Researcher: The target is the ribonuclease VapC from a Vulcanimicrobiota bacterium: MIALDTNVIIDIEEGSPDSAERAMRAIERVGERAGIVICGIVYAELYARPQHDANHLDDALRTARIAVDLQLTAEIWREAGHAYAAYARRRRAAGGDSPRRILADFVIGAHARAVGSLVTRDAAFYRRAFPELRVIAVDELDEAPDRA

The starting nanobody, numbered sequentially along its chain, is: QVQLQESGGGLVQAGGSLRLSCAASGNIDYIFFMGWYRQAPGKERELVASISYGGSTNYADSVKGRFTISRDNAKNTVYLQMNSLKPEDTAVYYCAALVMQASPRNPGTRKLSLYWGQGTQVTVSS

Predicted complex (target, then binder):
Amino acid sequence: MIALDTNVIIDIEEGSPDSAERAMRAIERVGERAGIVICGIVYAELYARPQHDANHLDDALRTARIAVDLQLTAEIWREAGHAYAAYARRRRAAGGDSPRRILADFVIGAHARAVGSLVTRDAAFYRRAFPELRVIAVDELDEAPDRA
Amino acid sequence: QVQLQESGGGLVQAGGSLRLSCAASGNIDYIFFMGWYRQAPGKERELVASISYGGSTNYADSVKGRFTISRDNAKNTVYLQMNSLKPEDTAVYYCAALVMQASPRNPGTRKLSLYWGQGTQVTVSS
């Protein structure tokens, strides 16, 4: 399974036509072999956007073959808390000047760790917070050879 | 301003075949996904089949091996070939299209919108 971060879906909706088409093709190619999922945090963030009519978002995700995984095991919650605590320690040691991350980001990462991989625009953060997570940056999706 | 025109529904005996068509028209840059949903009386609407811009297909387990989805990107048209029909396939069938609509006057503004047809009745008699 490949989890999508919210910013990937936003890029498809708000990006240039070329950028959106490349991202969607890459996700479709990966999704055929691995399946595509979003966690409950990403789902809620999409529902909060004004361009997502509540009656249409579920059908749009289903039509695009993006599954919604609302289940968070105790292990996912514990891993999110552990990663958040480690981040908080690193941020305090660095003086606390960087923008603060919220727990929701660590739940996204912990869920992605449990299901396999994460696609995100924020690859540097997730690689640091979750060193064992396979993180795919949006730009890296285009680099695979495709002989159709 | 996108319209979906469905055709091909009707009454058929069990074991028979029907071919549904859905043509999309209007303000379309391109269509990411097209698909067919169905809703039987008293049941939730369900995805029957979908097809991506690149031609990747997905089917509900209940129709796999009997139904085939295809699309013609030049005509913005999706087809559902329904073979070996069963009474349980009786439903209103809805076309859906996930459409990118570009605005050249406002380059930072794009919309990815889901559009629906009005539905076509499929009735499979015993």
């Amino acid at each position: 399974m490949i989890a999508l971060d919210t910013n990937v879906i936003i890029d498809i909706e708000e990006g240039s036509p070329d950028s959106a088409e490349r991202a969607m093709r890459a996700i479709e190619r990966v999704g055929e072999r691995a399946g595509i999922v979003i966690c409950g945090i990403v789902y809620a963030e999409l529902y909060a956007r004004p361009q997502h009519d509540a009656n249409h978002l579920d059908d749009a995700l289903r039509t695009a073959r993006i599954a919604v995984d609302l289940q968070l095991t105790a292990e996912i919650w514990r891993e999110a808390g552990h990663a958040y605590a480690a981040y908080a320690r690193r941020r305090r040691a660095a003086g606390g000047d960087s923008p603060r991350r919220i727990l929701a980001d660590f739940v996204i990462g912990a869920h992605a760790r449990a299901v396999g991989s994460l696609v995100t625009r924020d690859a540097a953060f997730y690689r640091r917070a979750f060193p064992e997570l396979r993180v795919i940056a949006v730009d890296e999706l285009d680099e695979a050879p495709d002989r159709a | 301003q996108v319209q979906l025109q469905e055709s091909g529904g009707g009454l058929v005996q069990a074991g028979g075949s029907l071919r549904l068509s859905c043509a999309a028209s209007g303000n379309i840059d391109y269509i990411f996904f097209m698909g067919w949903y169905r809703q039987a009386p008293g049941k939730e609407r369900e995805l029957v089949a979908s097809i991506s811009y690149g031609g990747s297909t997905n089917y509900a387990d209940s129709v796999k091996g009997r139904f085939t989805i295809s699309r013609d990107n030049a005509k913005n048209t999706v087809y559902l070939q329904m073979n070996s029909l069963k009474p349980e396939d009786t439903a209103v069938y809805y076309c859906a299209a996930l459409v990118m609509q570009a605005s050249p006057r406002n380059p930072g503004t794009r919309k990815l919108s889901l559009y629906w047809g009005q539905g076509t009745q499929v009735t499979v008699s015993s």

Modeller: All the structures and binding outcomes here are computed predictions, and none is a measurement.

Researcher: What does R to I at position 110, in the binder's CDR3, do?

Modeller: It is predicted to diminish binding. R110 rests against the target's P17, whereas the isoleucine design cannot be placed reliably. A short, branched side chain may lack arginine's reach, or miss its charge near the target's acidic E13 and E14.

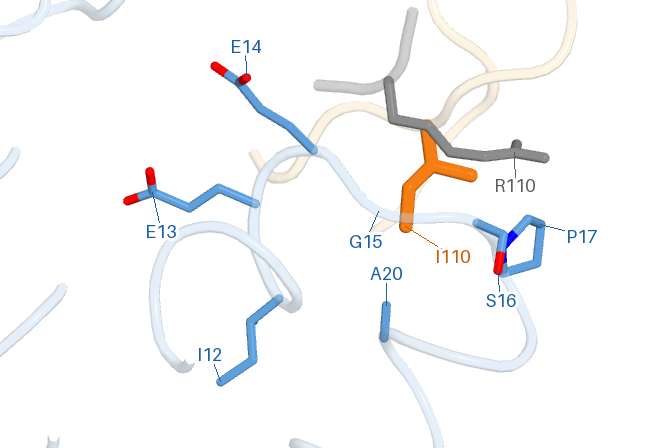
R to I at position 110 near target E13, E14 and P17, with the old side chain gray, the new one orange and target residues blue. Dashes in these pictures mark polar contacts in a single prediction; the description keeps to bonds found in a majority of the models.

Researcher: How about D to Y at position 29 in CDR1, with S to T at 52 and Y to F at 53 in CDR2?

Modeller: Together they are predicted to diminish binding. The binder's S52 hydrogen-bonds to E28 on a target helix, while Y53 only grazes target E21 and E28, and D29 has no consistent partner. Crowding that hydrogen bond is one possible cause, but the new pose is uncertain and the edits cannot be separated.

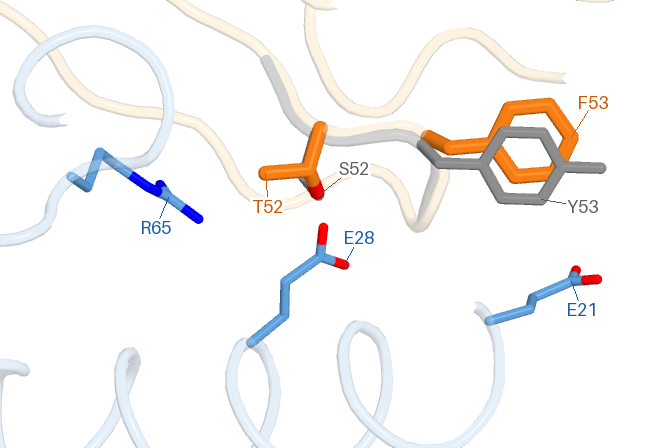
Y to F at 53 and S to T at 52, overlaid on the earlier pose near target E21, E28 and R65.

Researcher: And S to F at position 52, with G to S at 108 and L to F at 112 in CDR3?

Modeller: This design is also predicted to diminish binding, and yields no dependable pose. Phenylalanine cannot replace the serine's hydrogen bond to target E28, and another ring may fit poorly where L112 lies against target I12 and E13. The binder's G108 has no regular contact to lose.

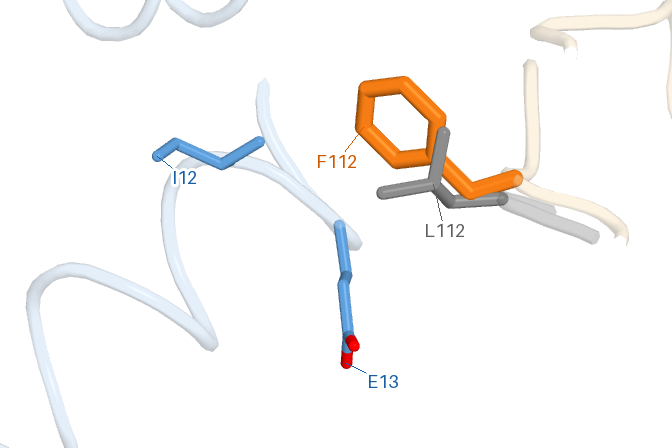
L to F at 112, overlaid on the earlier pose beside target I12 and E13.

Researcher: What happens with S to T at position 52 alone?

Modeller: That edit by itself is predicted to diminish binding. Threonine keeps a hydroxyl that could bond to target E28, yet the binder's placement becomes uncertain. I infer that the site has little room for even an extra methyl group.

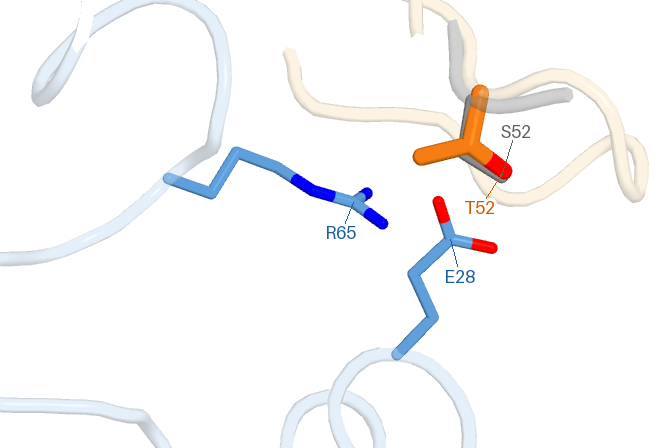
S to T at 52, overlaid on the earlier pose near target E28 and R65.

Researcher: Suppose we pair Y to E at position 30 in CDR1 with Y to F at 53?

Modeller: The pair is predicted to diminish binding. Both tyrosines make only light contact, Y30 with target P17, A20 and E21, and Y53 with target E21 and E28. The new glutamate might be repelled by E21, though without a trustworthy pose that is a guess.

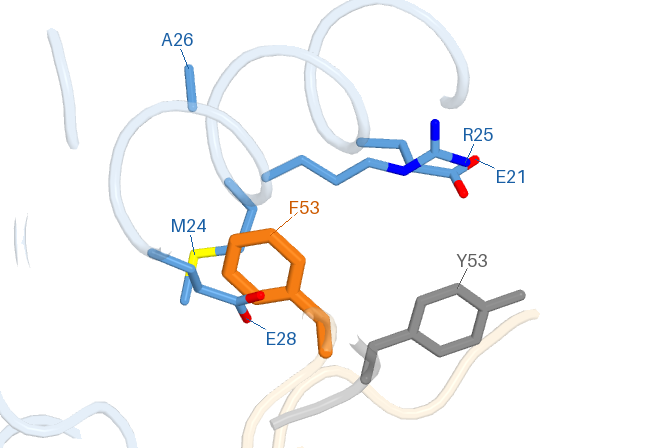
Y to F at 53, overlaid on the earlier pose near target E21, M24 and E28.

Researcher: What about G to N at position 108?

Modeller: Predicted binding is essentially unchanged. The glycine has no stable partner and the asparagine merely brushes target P17, so the edit seems to add little. The starting design remains the running best.

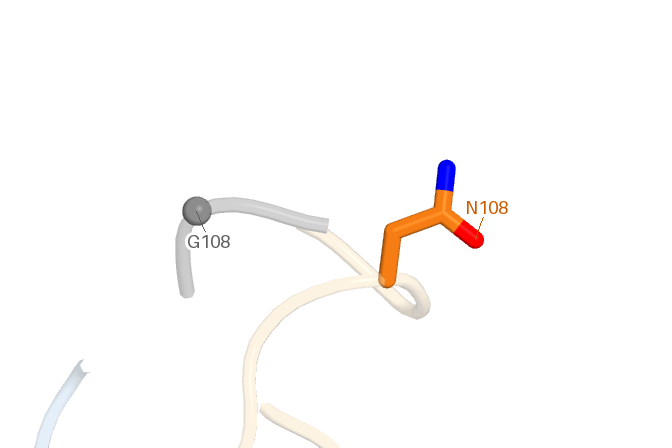
G to N at 108, with the old binder overlaid on the new pose and no target residue close enough to draw.

Researcher: Does T to Q at position 57, in CDR2, matter?

Modeller: It is predicted to leave binding about the same, and is not kept. Both residues hydrogen-bond to R65 in a target loop through their own backbone, which probably explains why swapping the side chain matters so little.

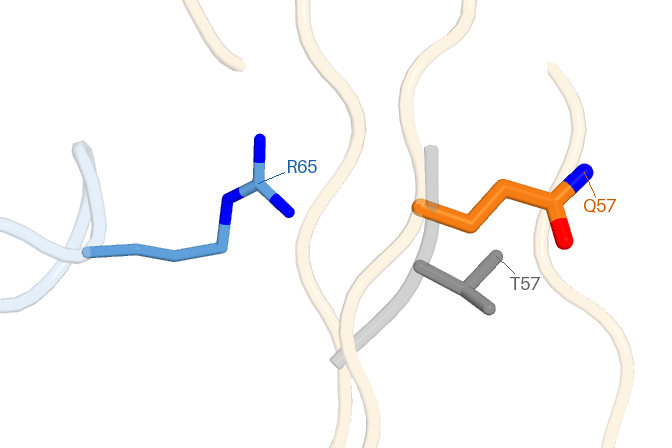
T to Q at 57 beside target R65.

Researcher: Next is M to L at position 100, in CDR3.

Modeller: This edit is predicted to boost binding, and the design becomes the running best. The methionine only skims target I12 and A20, while leucine settles against target M24. Its compact, branched shape probably suits this hydrophobic helical surface better than a flexible methionine does.

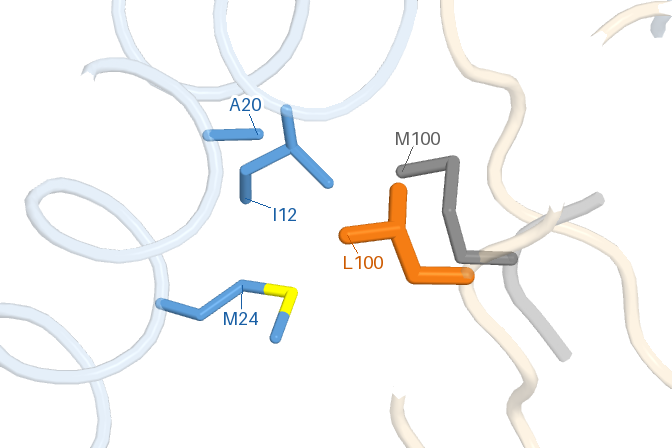
M to L at 100 near target I12, A20 and M24.

Researcher: With L100 in place, what of T to P at position 57, N to R at 58 and L to R at 114?

Modeller: They are predicted to diminish binding sharply, and no reliable pose emerges. In the running best, T57 grazes target R65, N58 lies against it, and CDR3's L114 rests on target D59 and A60. Arginine at 58 could repel R65, and proline could distort the binder's backbone, but neither is tested alone.

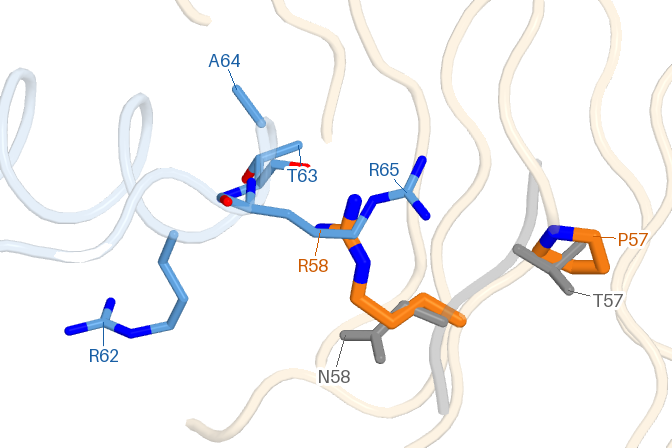
N to R at 58 and T to P at 57, overlaid on the earlier pose near target R62 to R65.

Researcher: How do F to D at position 32 in CDR1 and G to V at 54 in CDR2 fare?

Modeller: They are predicted to diminish binding greatly. The binder's F32 covers target M24 and I27, and the backbone of G54 hydrogen-bonds to target E28. The variant's pose is unresolved, but aspartate would put a charge on a hydrophobic patch, and valine may disturb the CDR2 turn.

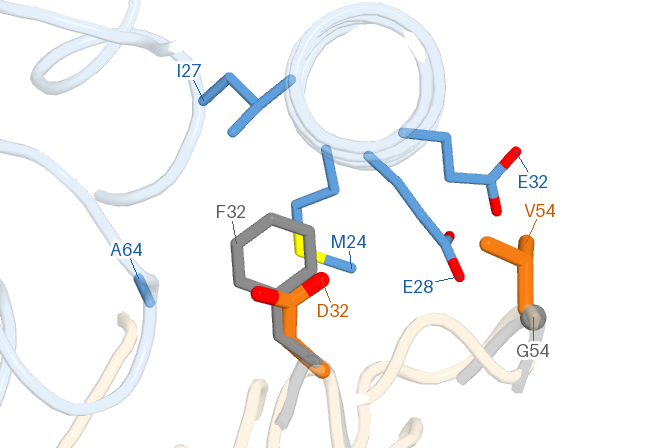
F to D at 32 and G to V at 54, overlaid on the earlier pose near target M24, I27 and E28.

Researcher: And S to I at position 52?

Modeller: On its own it is predicted to diminish binding severely, leaving the pose in doubt. Isoleucine adds bulk and has no hydroxyl for target E28. Taken with the threonine and phenylalanine designs, this suggests that the position needs to be small as well as polar.

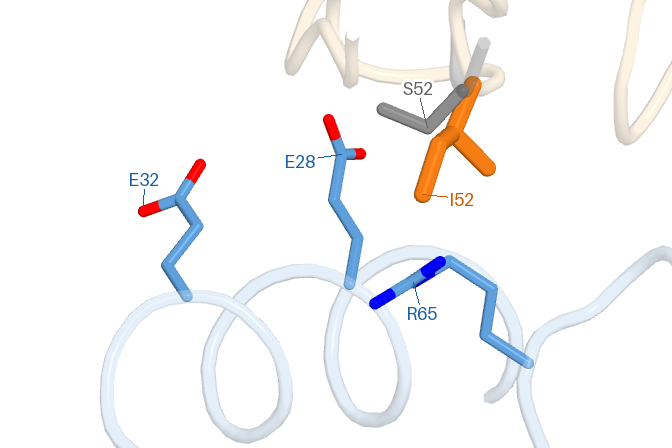
S to I at 52 near target E28, E32 and R65.

Researcher: What about G to A at position 54, L to V at 100 and L to Y at 112?

Modeller: This combination is predicted to diminish binding by a wide margin. The edits fall on the binder's backbone bond to target E28, its contact with M24, and its contact with I12 and E13, respectively. Valine may be too short and tyrosine too bulky, but there is no credible pose to check.

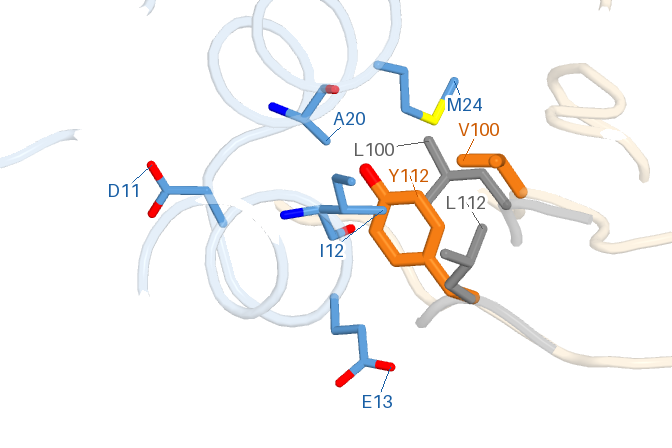
L to Y at 112 and L to V at 100, overlaid on the earlier pose near target I12, E13 and M24.

Researcher: Take Y to Q at position 30, G to R at 54 and L to H at 112.

Modeller: Again the edits are predicted to diminish binding greatly, with no settled placement. In the running best, Y30 leans on target M24 and L112 on target I12 and E13, so more polar replacements may weaken hydrophobic contact. Arginine could also upset the backbone bond from position 54 to target E28.

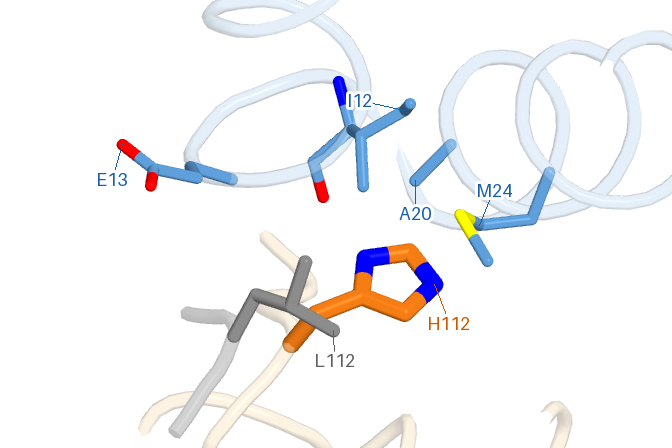
L to H at 112 near target I12, E13, A20 and M24.

Researcher: What does L to F at position 98, in CDR3, do?

Modeller: The single edit is predicted to diminish binding steeply. The leucine fits against A60 on a target helix, and with phenylalanine the complex cannot be modelled with confidence. Both are hydrophobic, so the size and rigidity of the ring are the likelier problem.

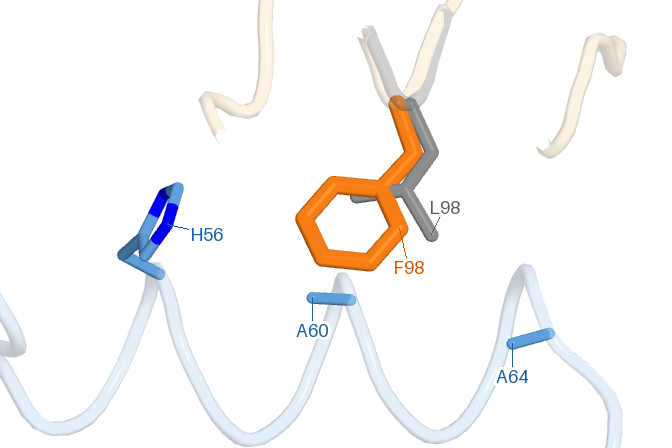
L to F at 98, overlaid on the earlier pose near target H56, A60 and A64.

Researcher: How about F to W at position 32, with K to R at 111 in CDR3?

Modeller: These are predicted to boost binding, and both join the running best. Tryptophan keeps phenylalanine's contacts with target M24 and I27, extends to I12 and E28, and hydrogen-bonds to E28. The binder's L112 also gains a backbone bond to target E13, while F33 loses contact with target R65.

Position 111 only grazes target E13 before and after. The broad indole ring with its NH donor therefore looks the likelier contributor, although no design isolates it.

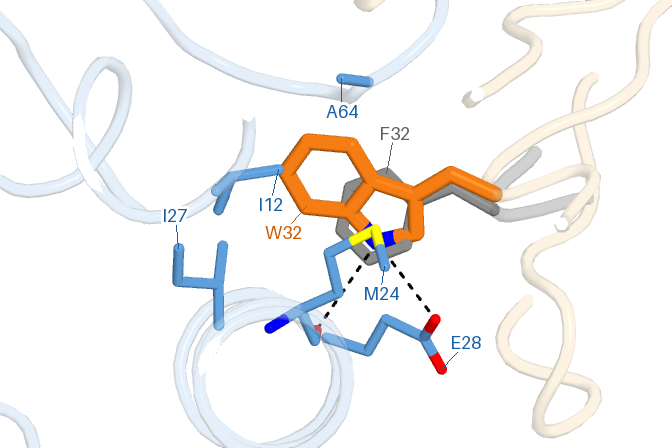
F to W at 32 among target I12, M24, I27 and E28.

Researcher: What follows from three CDR3 edits, R to V at position 105, T to R at 109 and L to G at 114?

Modeller: The trio is predicted to boost binding and is carried into the running best. V105 meets target Q51, where the arginine had no steady partner. T109 only brushed target E13, but R109 forms a salt bridge with E14 and lies against P50 and Q51, despite the like charge of target R49 nearby. G114 gives up leucine's close contact with target D59 and A60.

The pose also shifts. The framework's Y37 trades its hydrogen bond with target T63 for one to the backbone of R62, L47 meets target R65, and R45 comes near the like-charged R62. The binder's Y30 and F33 lose contact with target E21 and T63, respectively. The new grip on the target's Q51 loop may outweigh those costs, but the credit belongs to the set.

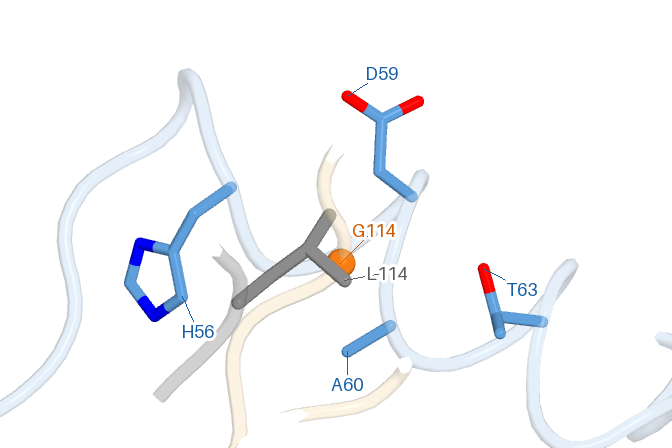
L to G at 114 beside target H56, D59, A60 and T63.

Researcher: And Y to I at position 30, T to A at 57 and G to L at 114?

Modeller: Binding is predicted to stay about level, so the running best stands. I30 keeps the contact with target M24 and adds E21, A57 just brushes target R65, and L114 lies against target D59, A60 and T63. The pose moves, restoring the bond from the binder's Y37 to target T63 at the expense of its bond to R62. The two arrangements seem comparable, so glycine at 114 does not appear essential.

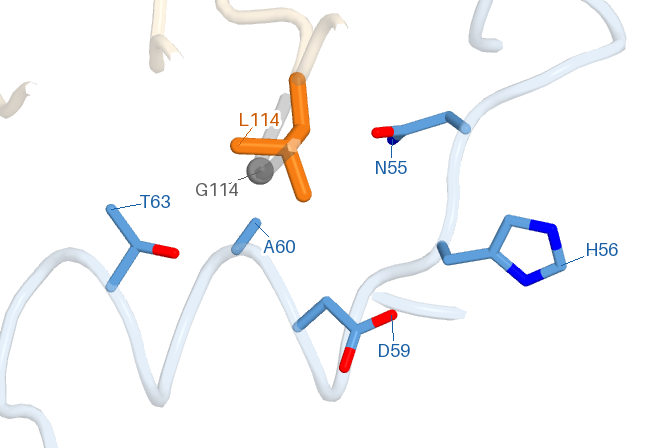
G to L at 114 beside target H56, D59, A60 and T63.

Researcher: What about W to Y at position 32, G to A at 54 and R to K at 110?

Modeller: They are predicted to diminish binding markedly. Tyrosine touches target I12 and bonds to its backbone, but loses tryptophan's contacts with M24, I27 and E28. Lysine retains a backbone bond to target Q51 but drops arginine's bonds to the backbone of E13 and G15. Neither residue at 54 makes steady contact in this pose.

The binder's R111 gains a bond to target H56, while Y30 leaves target M24 and W116 loses its bond to target D59. These conservative swaps seem to cost several anchors at once.

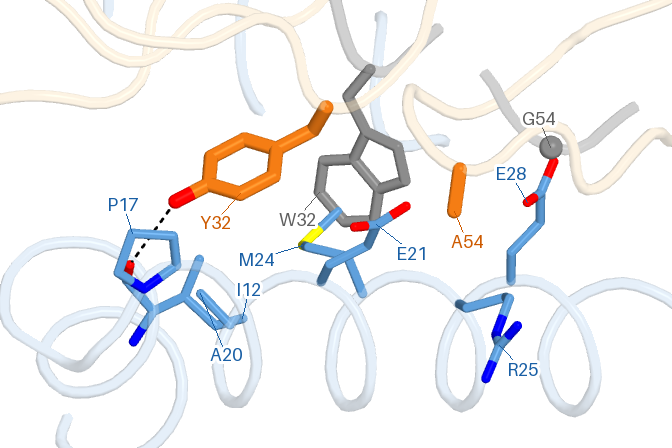
W to Y at 32 and G to A at 54 near target I12, M24 and E28.

Researcher: Which design is best overall?

Modeller: The one carrying W32, L100, V105, R109, R111 and G114. It has a confidently modelled interface and is predicted to boost binding greatly over the start: QVQLQESGGGLVQAGGSLRLSCAASGNIDYIWFMGWYRQAPGKERELVASISYGGSTNYADSVKGRFTISRDNAKNTVYLQMNSLKPEDTAVYYCAALVLQASPVNPGRRRLSGYWGQGTQVTVSS

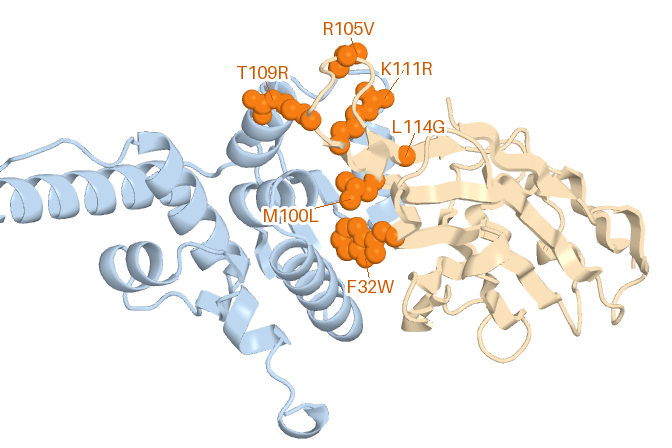
The final complex, with the target pale blue, the binder pale orange and side chains that differ from the start as orange spheres.

Researcher: What does this target want from a binder?

Modeller: The predictions favor hydrophobic cover for the target's I12, M24 and I27, with tryptophan at binder position 32, supported by Y30 and L112. Leucine is preferred to methionine at 100, though its M24 contact is not evident in the final pose. On the acidic edge, they favor a small hydroxyl at 52 for target E28, alongside the bond from S56 to target E32.

In CDR3, the favored design uses arginines: 109 for target E14, 110 for the backbone of E13 and G15, and 111 for D53. Those three, with S103, V105 and N106, also surround target Q51. The binder's L98 and the framework's Y37 and W116 hold the helix running from target D59 to A64.

The predictions argue against enlarging S52, putting phenylalanine at 98 or putting isoleucine at 110. On weaker evidence from combined edits, they also discourage replacing W32 or G54, placing a ring at 112, or setting an arginine at 58 against the target's R65.